# Reading an antibody interface on a KTSC domain, one substitution at a time

The target is a KTSC domain-containing protein from Pseudomonadota.

Target sequence: MEMIAVHSSAMTAVGYDPATRRMRIRFEQGHSYDFCGVPSAIHNGLMAAVSKGAYYNQHIRDRYQC

Starting antibody Fv, and the first reference: VH: QVQLVQSGAEVKKPGSSVKVSCKASGGSLSTSYVSWVRQAPGQGLEWMGWIIPSSGTANYAQKFQGRVIITADESSNTAYMELNSLKSEDTAVYYCAKEESFRLSEDSDVYILIPAIWGQGTMVTVSS VL: DIVLTQTPLSLPVSLGDQASISCRSSQSLVYSGGNSFLHWYLQKPGQSPKLLIYKASDRASGVPDRFSGSGSGTDFTLKISRVEAEDLGVYFCSQNLETPGYTFGAGTKLELK

Every structure here is a model, and whether a substitution strengthened, weakened or preserved binding was judged by computation, not at the bench. Residues are numbered sequentially along each chain as shown.

## CDR-L1 and the end of CDR-H2

The first design carried VL Tyr31→Asp, in CDR-L1. In the reference, Tyr31 lay against target Ala5, Val6 and Thr12, and its side chain hydrogen-bonded to the backbone of Thr12. Predicted binding for Tyr31→Asp against the reference: far worse. The starting antibody therefore remained the reference. In the model, Asp31 had no lasting contact with the target. A likely reason is that a short, charged side chain cannot replace a broad aromatic ring on a largely nonpolar patch.

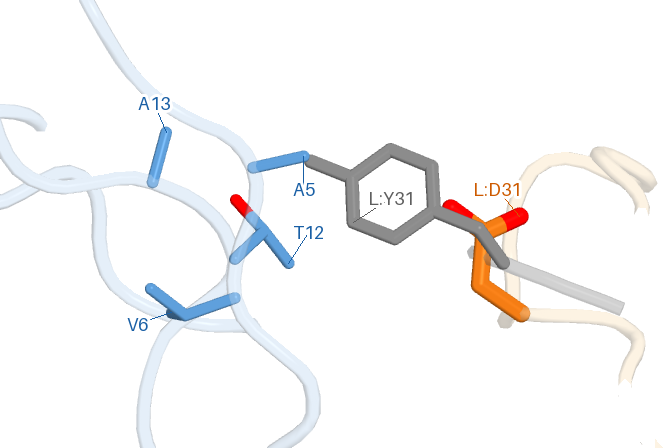
VL Tyr31→Asp, with the old side chain in gray, the new one in orange and target Ala5, Val6, Thr12 and Ala13 in blue. Here and below, any dashes link polar atoms that lie close in one sampled model; the text goes by what most predictions agree on, which may be fewer bonds.

The next design carried VH Ala58→Thr, near the end of CDR-H2. Ala58 made no lasting contact with the target in the reference, although its neighbors Thr57 and Asn59 rested on target Asn44 and Ala48. On the matter of Ala58→Thr, binding was predicted to suffer, a plain loss, and the reference stayed as it was. Thr58 did not settle against the target either, so the contacts do not explain the result.

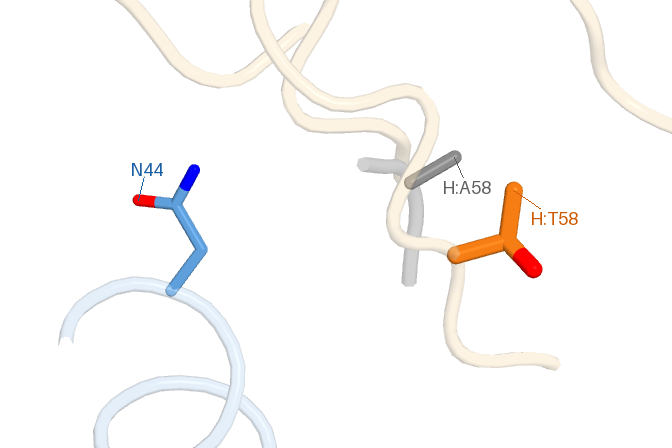
VH Ala58→Thr near target Asn44.

Another design combined three VL substitutions: Tyr31→Trp and Ser32→Trp in CDR-L1, and Glu98→Asp in CDR-L3. Tyr31 had the contacts described above, while Ser32 only grazed target Thr12 and Glu98 only grazed target His7. The computed affinity of the binder for the target was maintained, at about the reference's level, and the design was not carried forward. Trp31 now lay against target Val6, His7 and Thr12 and hydrogen-bonded to the backbone of Val6. Trp32 covered Ala5, Thr12 and Arg26 and hydrogen-bonded to the backbone of Thr12. Asp98 still made only a slight contact with His7. Elsewhere, VH Asp109 lost its salt bridge with target Arg26. The new aromatic surface may have offset that loss, though the design does not separate the three substitutions.

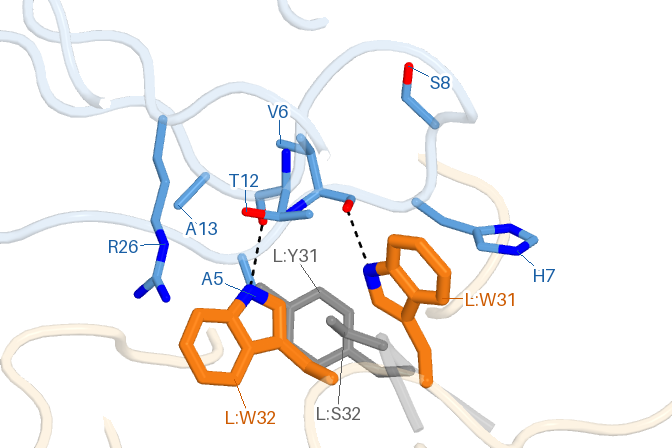
VL Tyr31→Trp and Ser32→Trp, with target residues including Ala5, Val6, His7, Thr12 and Arg26.

## CDR-H2, CDR-H3 and the rim of CDR-L3

The following design spanned both chains: VH Trp50→Gln in CDR-H2, VH Tyr111→Arg in CDR-H3 and VL Thr99→Tyr in CDR-L3. In the reference, Trp50 rested on target Met47 and Ala48. Tyr111 lay against target Glu2, while its backbone hydrogen-bonded with the backbones of Met3 and Ala5. Thr99 hydrogen-bonded to target Lys52. Scored against the target, the variant was predicted to show no real change in affinity, so the reference stayed in place. Gln50 lost the contacts of Trp50, and VH Val110 no longer reached target Met3. Arg111 kept both the contact with Glu2 and the backbone hydrogen bonds, and Tyr99 settled against target Ile4 and Met47. The nonpolar contacts gained by Tyr99 may have made up for those lost by Trp50, but only the sum was tested.

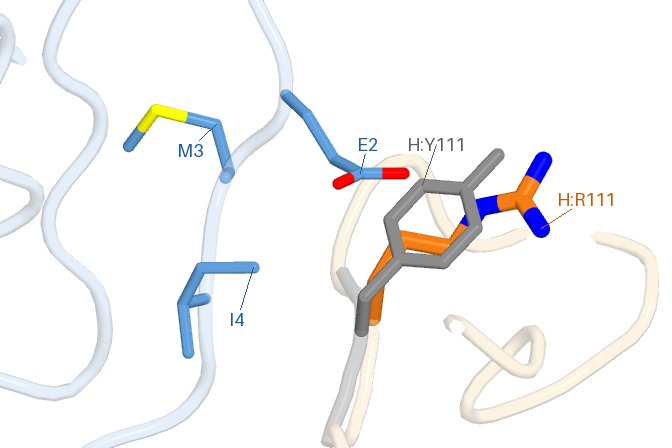
VH Tyr111→Arg beside target Glu2, Met3 and Ile4.

Next came VL Glu98→Asp on its own. Glu98 touched target His7 only lightly in the reference. Carrying Glu98→Asp, the binder was predicted to be essentially unchanged in binding relative to the reference, which was kept. Asp98 made no lasting contact with the target. The likely reason is simple: the original contact was slight and the negative charge was retained, so little changed.

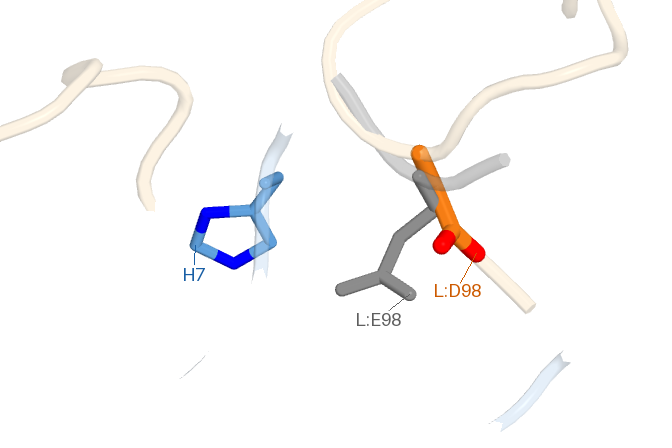
VL Glu98→Asp beside target His7.

The same position was then changed to another residue, VL Glu98→Asn, starting from the same slight contact with target His7. Predicted binding for Glu98→Asn against the reference: about equivalent. The reference again stayed put. Asn98 formed a hydrogen bond to His7 in the model, yet no gain was predicted with it. One polar contact at this edge of the interface probably counts for little.

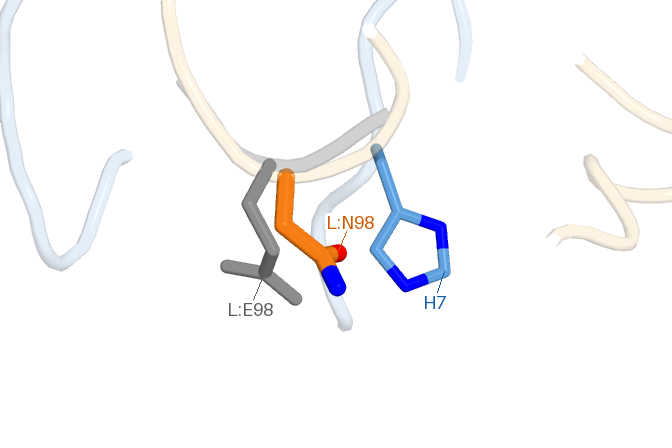
VL Glu98→Asn beside target His7.

## Several loops changed together

The next design made four substitutions: VH Ser55→Arg in CDR-H2, VH Asp109→Trp in CDR-H3, VL Tyr31→Met in CDR-L1 and VL Leu97→Gly in CDR-L3. In the reference, Ser55 made light contact with target Ser40 and Asn44, Asp109 formed a salt bridge with Arg26, Tyr31 covered Ala5, Val6 and Thr12, and Leu97 rested on His7. On the matter of these four substitutions together, binding was predicted to suffer severely, and the reference was retained. The model could not place this variant on the target reliably, so its new contacts cannot be read. Trp109 does remove the charge that paired with Arg26, and Gly97 removes a nonpolar side chain. Either could have contributed, but the blame cannot be divided.

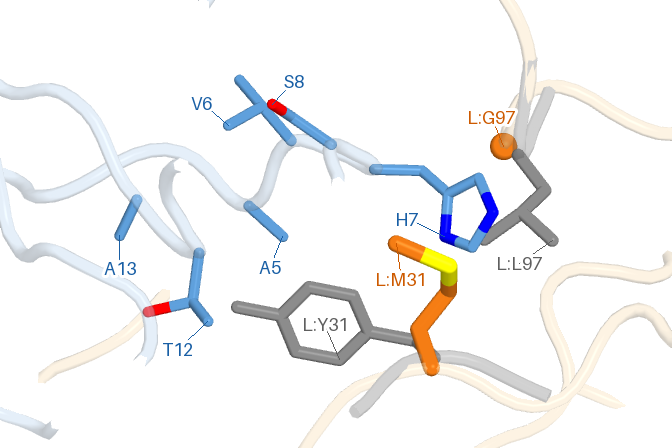
VL Tyr31→Met and Leu97→Gly, with the variant laid onto the earlier design's pose near target Ala5, Val6, His7 and Thr12.

A further design carried three VH substitutions: Thr31→Ser in CDR-H1, Ser54→Tyr in CDR-H2 and Ser105→Asp in CDR-H3. None of the three original residues had a lasting contact with the target. The affinity of the binder for the target was predicted to increase, a plain gain, and this design became the new reference. Tyr54 now lay against target Pro18, while Ser31 and Asp105 still touched nothing lasting. The new aromatic contact with a proline is a plausible source of the gain, although the three substitutions arrived together.

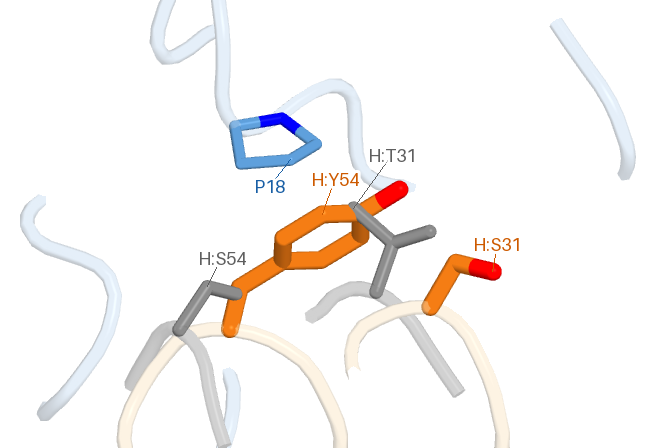
VH Ser54→Tyr and Thr31→Ser, with target Pro18.

From that reference, the next design took VH Tyr33→Phe in CDR-H1, VH Ser101→Leu in CDR-H3, VL Tyr31→His in CDR-L1 and VL Leu97→Phe in CDR-L3. Tyr33 had grazed target His43 and Met47, and Ser101 had hydrogen-bonded to Glu2. Tyr31 lay against Ala5 and Thr12 and hydrogen-bonded to the backbone of Thr12, while Leu97 rested on His7. Scored against the target, the variant showed a large predicted loss in affinity, and it was set aside. Phe33 lost its light contacts, and Leu101 lay against Glu2 without the hydrogen bond. His31 kept Ala5 and hydrogen-bonded to the backbones of Val6 and Thr12, but no longer rested on Thr12. Phe97 still covered His7. Placing nonpolar Leu101 beside acidic Glu2 is one likely weakness, but the contacts do not account for so large a drop.

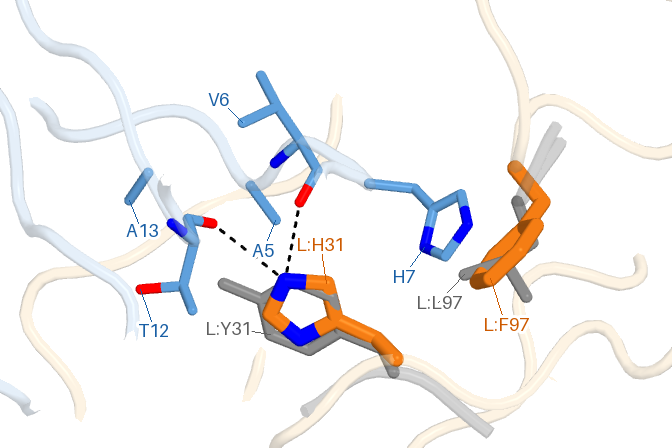
VL Tyr31→His and Leu97→Phe near target Ala5, Val6, His7 and Thr12.

## The length of CDR-H3

The next design changed three VH residues in CDR-H3: Glu106→Pro, Asp109→Asn and Val110→Glu. Glu106 had no lasting target contact. Asp109 formed a salt bridge with target Arg26 and a backbone-to-backbone hydrogen bond with Met3, and Val110 lay against Ala5 and Ala13. Carrying these three substitutions, the binder was predicted to be badly impaired in binding relative to the reference, which did not change. No dependable placement on the target emerged, so there were no new contacts to interpret. The chemistry suggests a reason: Asn109 lacks the charge that answered Arg26, and Glu110 brings a charge to a nonpolar spot. The design cannot say which mattered more.

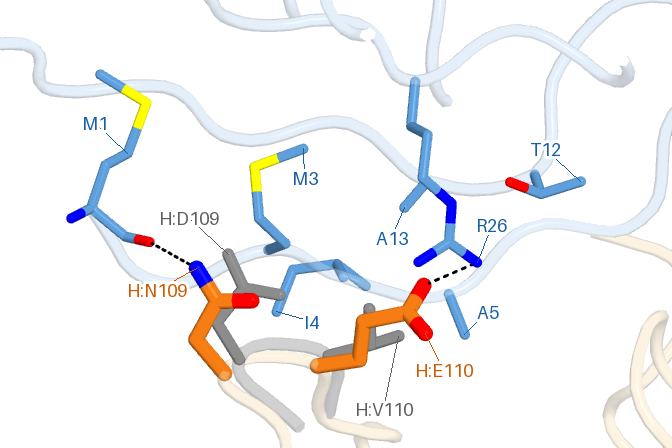
VH Val110→Glu and Asp109→Asn, with target residues including Met3, Ala5, Ala13 and Arg26.

## CDR-L3 and CDR-H2

VL Thr99→Val followed, in CDR-L3. In the current reference, Thr99 made only slight contact with target His7 and Lys52. Predicted binding for Thr99→Val against the reference: better, by a plain margin. This design became the new reference. Val99 itself had no lasting contact with the target. Elsewhere, VH Tyr54 additionally reached target Tyr16 and Ser40, while VH Ile52 lost its contact with Asn44. The gain may have come through the shift around Tyr54, but the contacts do not show how position 99 would cause it.

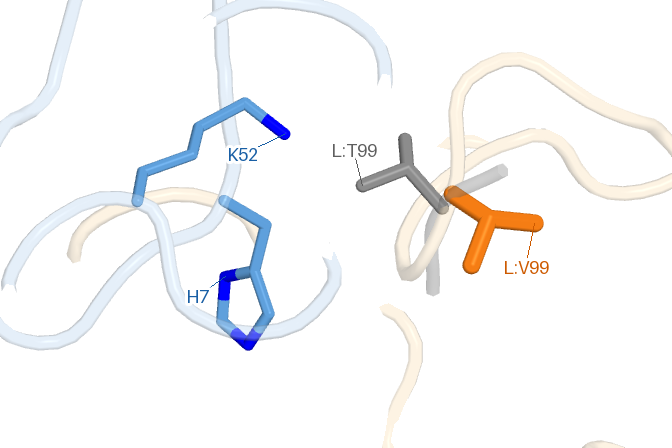
VL Thr99→Val near target His7 and Lys52.

The next design carried VH Tyr54→Ser, in CDR-H2. Tyr54 lay against target Tyr16, Pro18 and Ser40 in the reference. On the matter of Tyr54→Ser, binding was predicted to suffer, again a plain loss, and the reference kept its tyrosine. Ser54 made no lasting contact with the target. Serine is probably too small to replace the ring's contacts, and because nothing else changed, this result ties a predicted benefit to Tyr54 itself.

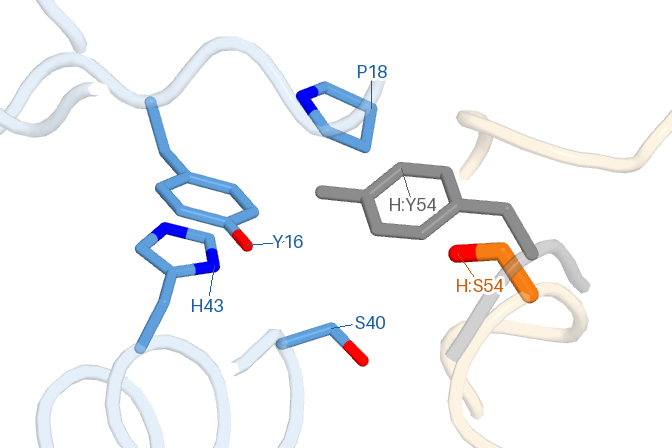
VH Tyr54→Ser near target Tyr16, Pro18, Ser40 and His43.

Another design joined VH Glu99→Tyr and Asp107→Glu, both in CDR-H3, with VL Glu98→Gln and Val99→Thr in CDR-L3. The two VH residues and Val99 had no lasting contact with the target, and Glu98 only grazed His7. The affinity of the binder for the target was predicted to increase, another plain gain, and this design became the reference. Tyr99 and Glu107 in VH still touched nothing lasting. In VL, Gln98 kept its slight contact with His7, and Thr99 lightly touched Ala5 and Met47. Meanwhile, VH Trp50 gained contacts with target Asn44, Met47 and Ala48, and VH Asp109 lost its backbone hydrogen bond with Met3. The broader contact of Trp50 may have helped, but no single substitution can be credited.

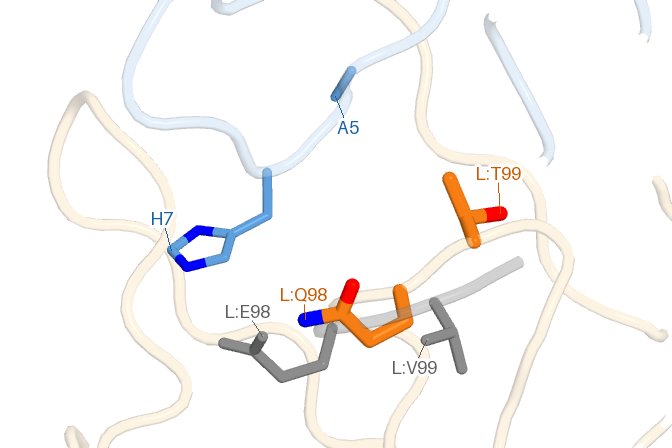
VL Val99→Thr and Glu98→Gln, with the old binder laid onto the new pose near target Ala5 and His7.

## CDR-H3 and CDR-L1 against the strands

The next design carried three VH substitutions: Tyr54→Lys in CDR-H2, with Val110→Glu and Tyr111→Lys in CDR-H3. Tyr54 lay against target Tyr16, Pro18 and Ser40 and hydrogen-bonded to His43. Val110 covered Met3, Ala5 and Ala13. Tyr111 rested on Glu2, with its backbone hydrogen-bonded to the backbones of Met3 and Ala5. Scored against the target, the variant showed a large predicted loss in affinity, and the reference held. Once more, the model gave no trustworthy arrangement of the complex. Exchanging nonpolar Val110 for a charged residue is a likely contributor, but its share cannot be separated from the others.

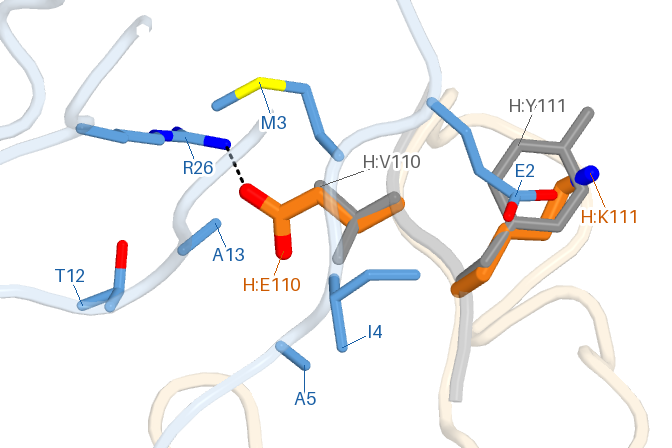
VH Tyr111→Lys and Val110→Glu, with target residues including Glu2, Met3, Ala5 and Ala13.

VL Tyr31→Lys, in CDR-L1, came next. Tyr31 lay against target Ala5, Val6 and Thr12 and hydrogen-bonded to the backbone of Thr12. Carrying Tyr31→Lys, the binder was predicted to be severely impaired in binding relative to the reference, which was kept. Lys31 was not idle: it rested on His7, hydrogen-bonded to the backbone of Ser8 and formed a salt bridge with Glu28. These polar contacts apparently did not repay the loss of the aromatic ring from Ala5, Val6 and Thr12.

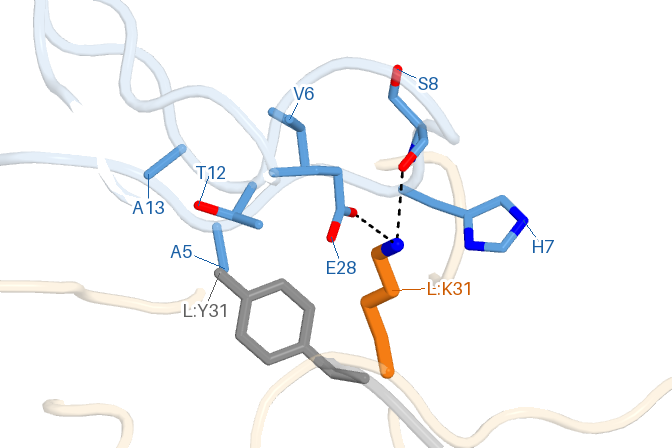
VL Tyr31→Lys, with target residues including Ala5, Val6, His7, Thr12 and Glu28.

## The final complex

The best design overall was the one that introduced VH Glu99→Tyr and Asp107→Glu with VL Glu98→Gln and Val99→Thr. It also kept VH Thr31→Ser, Ser54→Tyr and Ser105→Asp, while VL position 99 was back to its original threonine. It was predicted to bind far better than the starting antibody.

Final design: VH: QVQLVQSGAEVKKPGSSVKVSCKASGGSLSSSYVSWVRQAPGQGLEWMGWIIPYSGTANYAQKFQGRVIITADESSNTAYMELNSLKSEDTAVYYCAKYESFRLDEESDVYILIPAIWGQGTMVTVSS VL: DIVLTQTPLSLPVSLGDQASISCRSSQSLVYSGGNSFLHWYLQKPGQSPKLLIYKASDRASGVPDRFSGSGSGTDFTLKISRVEAEDLGVYFCSQNLQTPGYTFGAGTKLELK

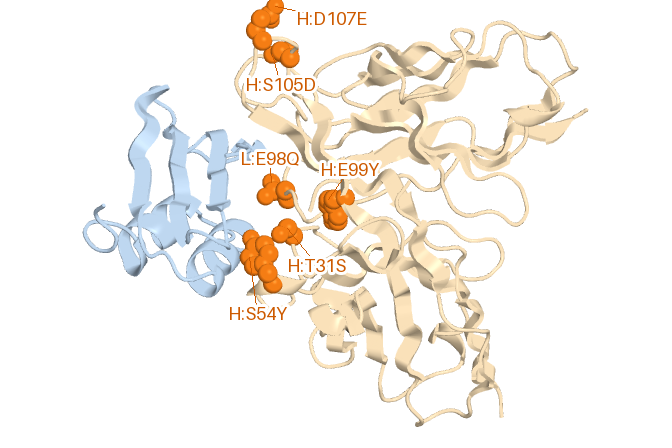
The whole final complex, with the target in pale blue, the binder in pale orange and the side chains that differ from the start shown as orange spheres.

## What this target wants from a binder

The predictions favor a large aromatic side chain at VL 31, against target Ala5, Val6 and Thr12. Asp and Lys each failed there alone. Trp was tolerated alongside a second Trp at position 32, while Met and His appeared only in poor combinations.

At VH 54, they favor tyrosine, which reaches target Tyr16, Pro18 and Ser40. Returning it to serine cost predicted affinity, and lysine appeared only in a failed combination.

In CDR-H3, a nonpolar residue at VH 110 suits target Met3, Ala5 and Ala13. Glutamate is best avoided there, though both designs that carried it had other changes too. Keeping Asp109 opposite target Arg26 is sensible but less certain: its replacements failed only in combinations, and one design lost the salt bridge at no predicted cost. At VH 111, the backbone hydrogen bonds survived a change to arginine, so the side chain may be less critical than the strand-like contact.

VH Trp50 offers broad contact with target Asn44, Met47 and Ala48, yet its loss was tolerated in one combination. VL 98 looks permissive, and VL 99 shows no settled preference between threonine and valine. VH 58 is best left as alanine, for reasons the contacts do not reveal. Above all, the predictions favor nonpolar and aromatic cover over the target's first strands, and a new polar contact should not be expected to pay for losing it.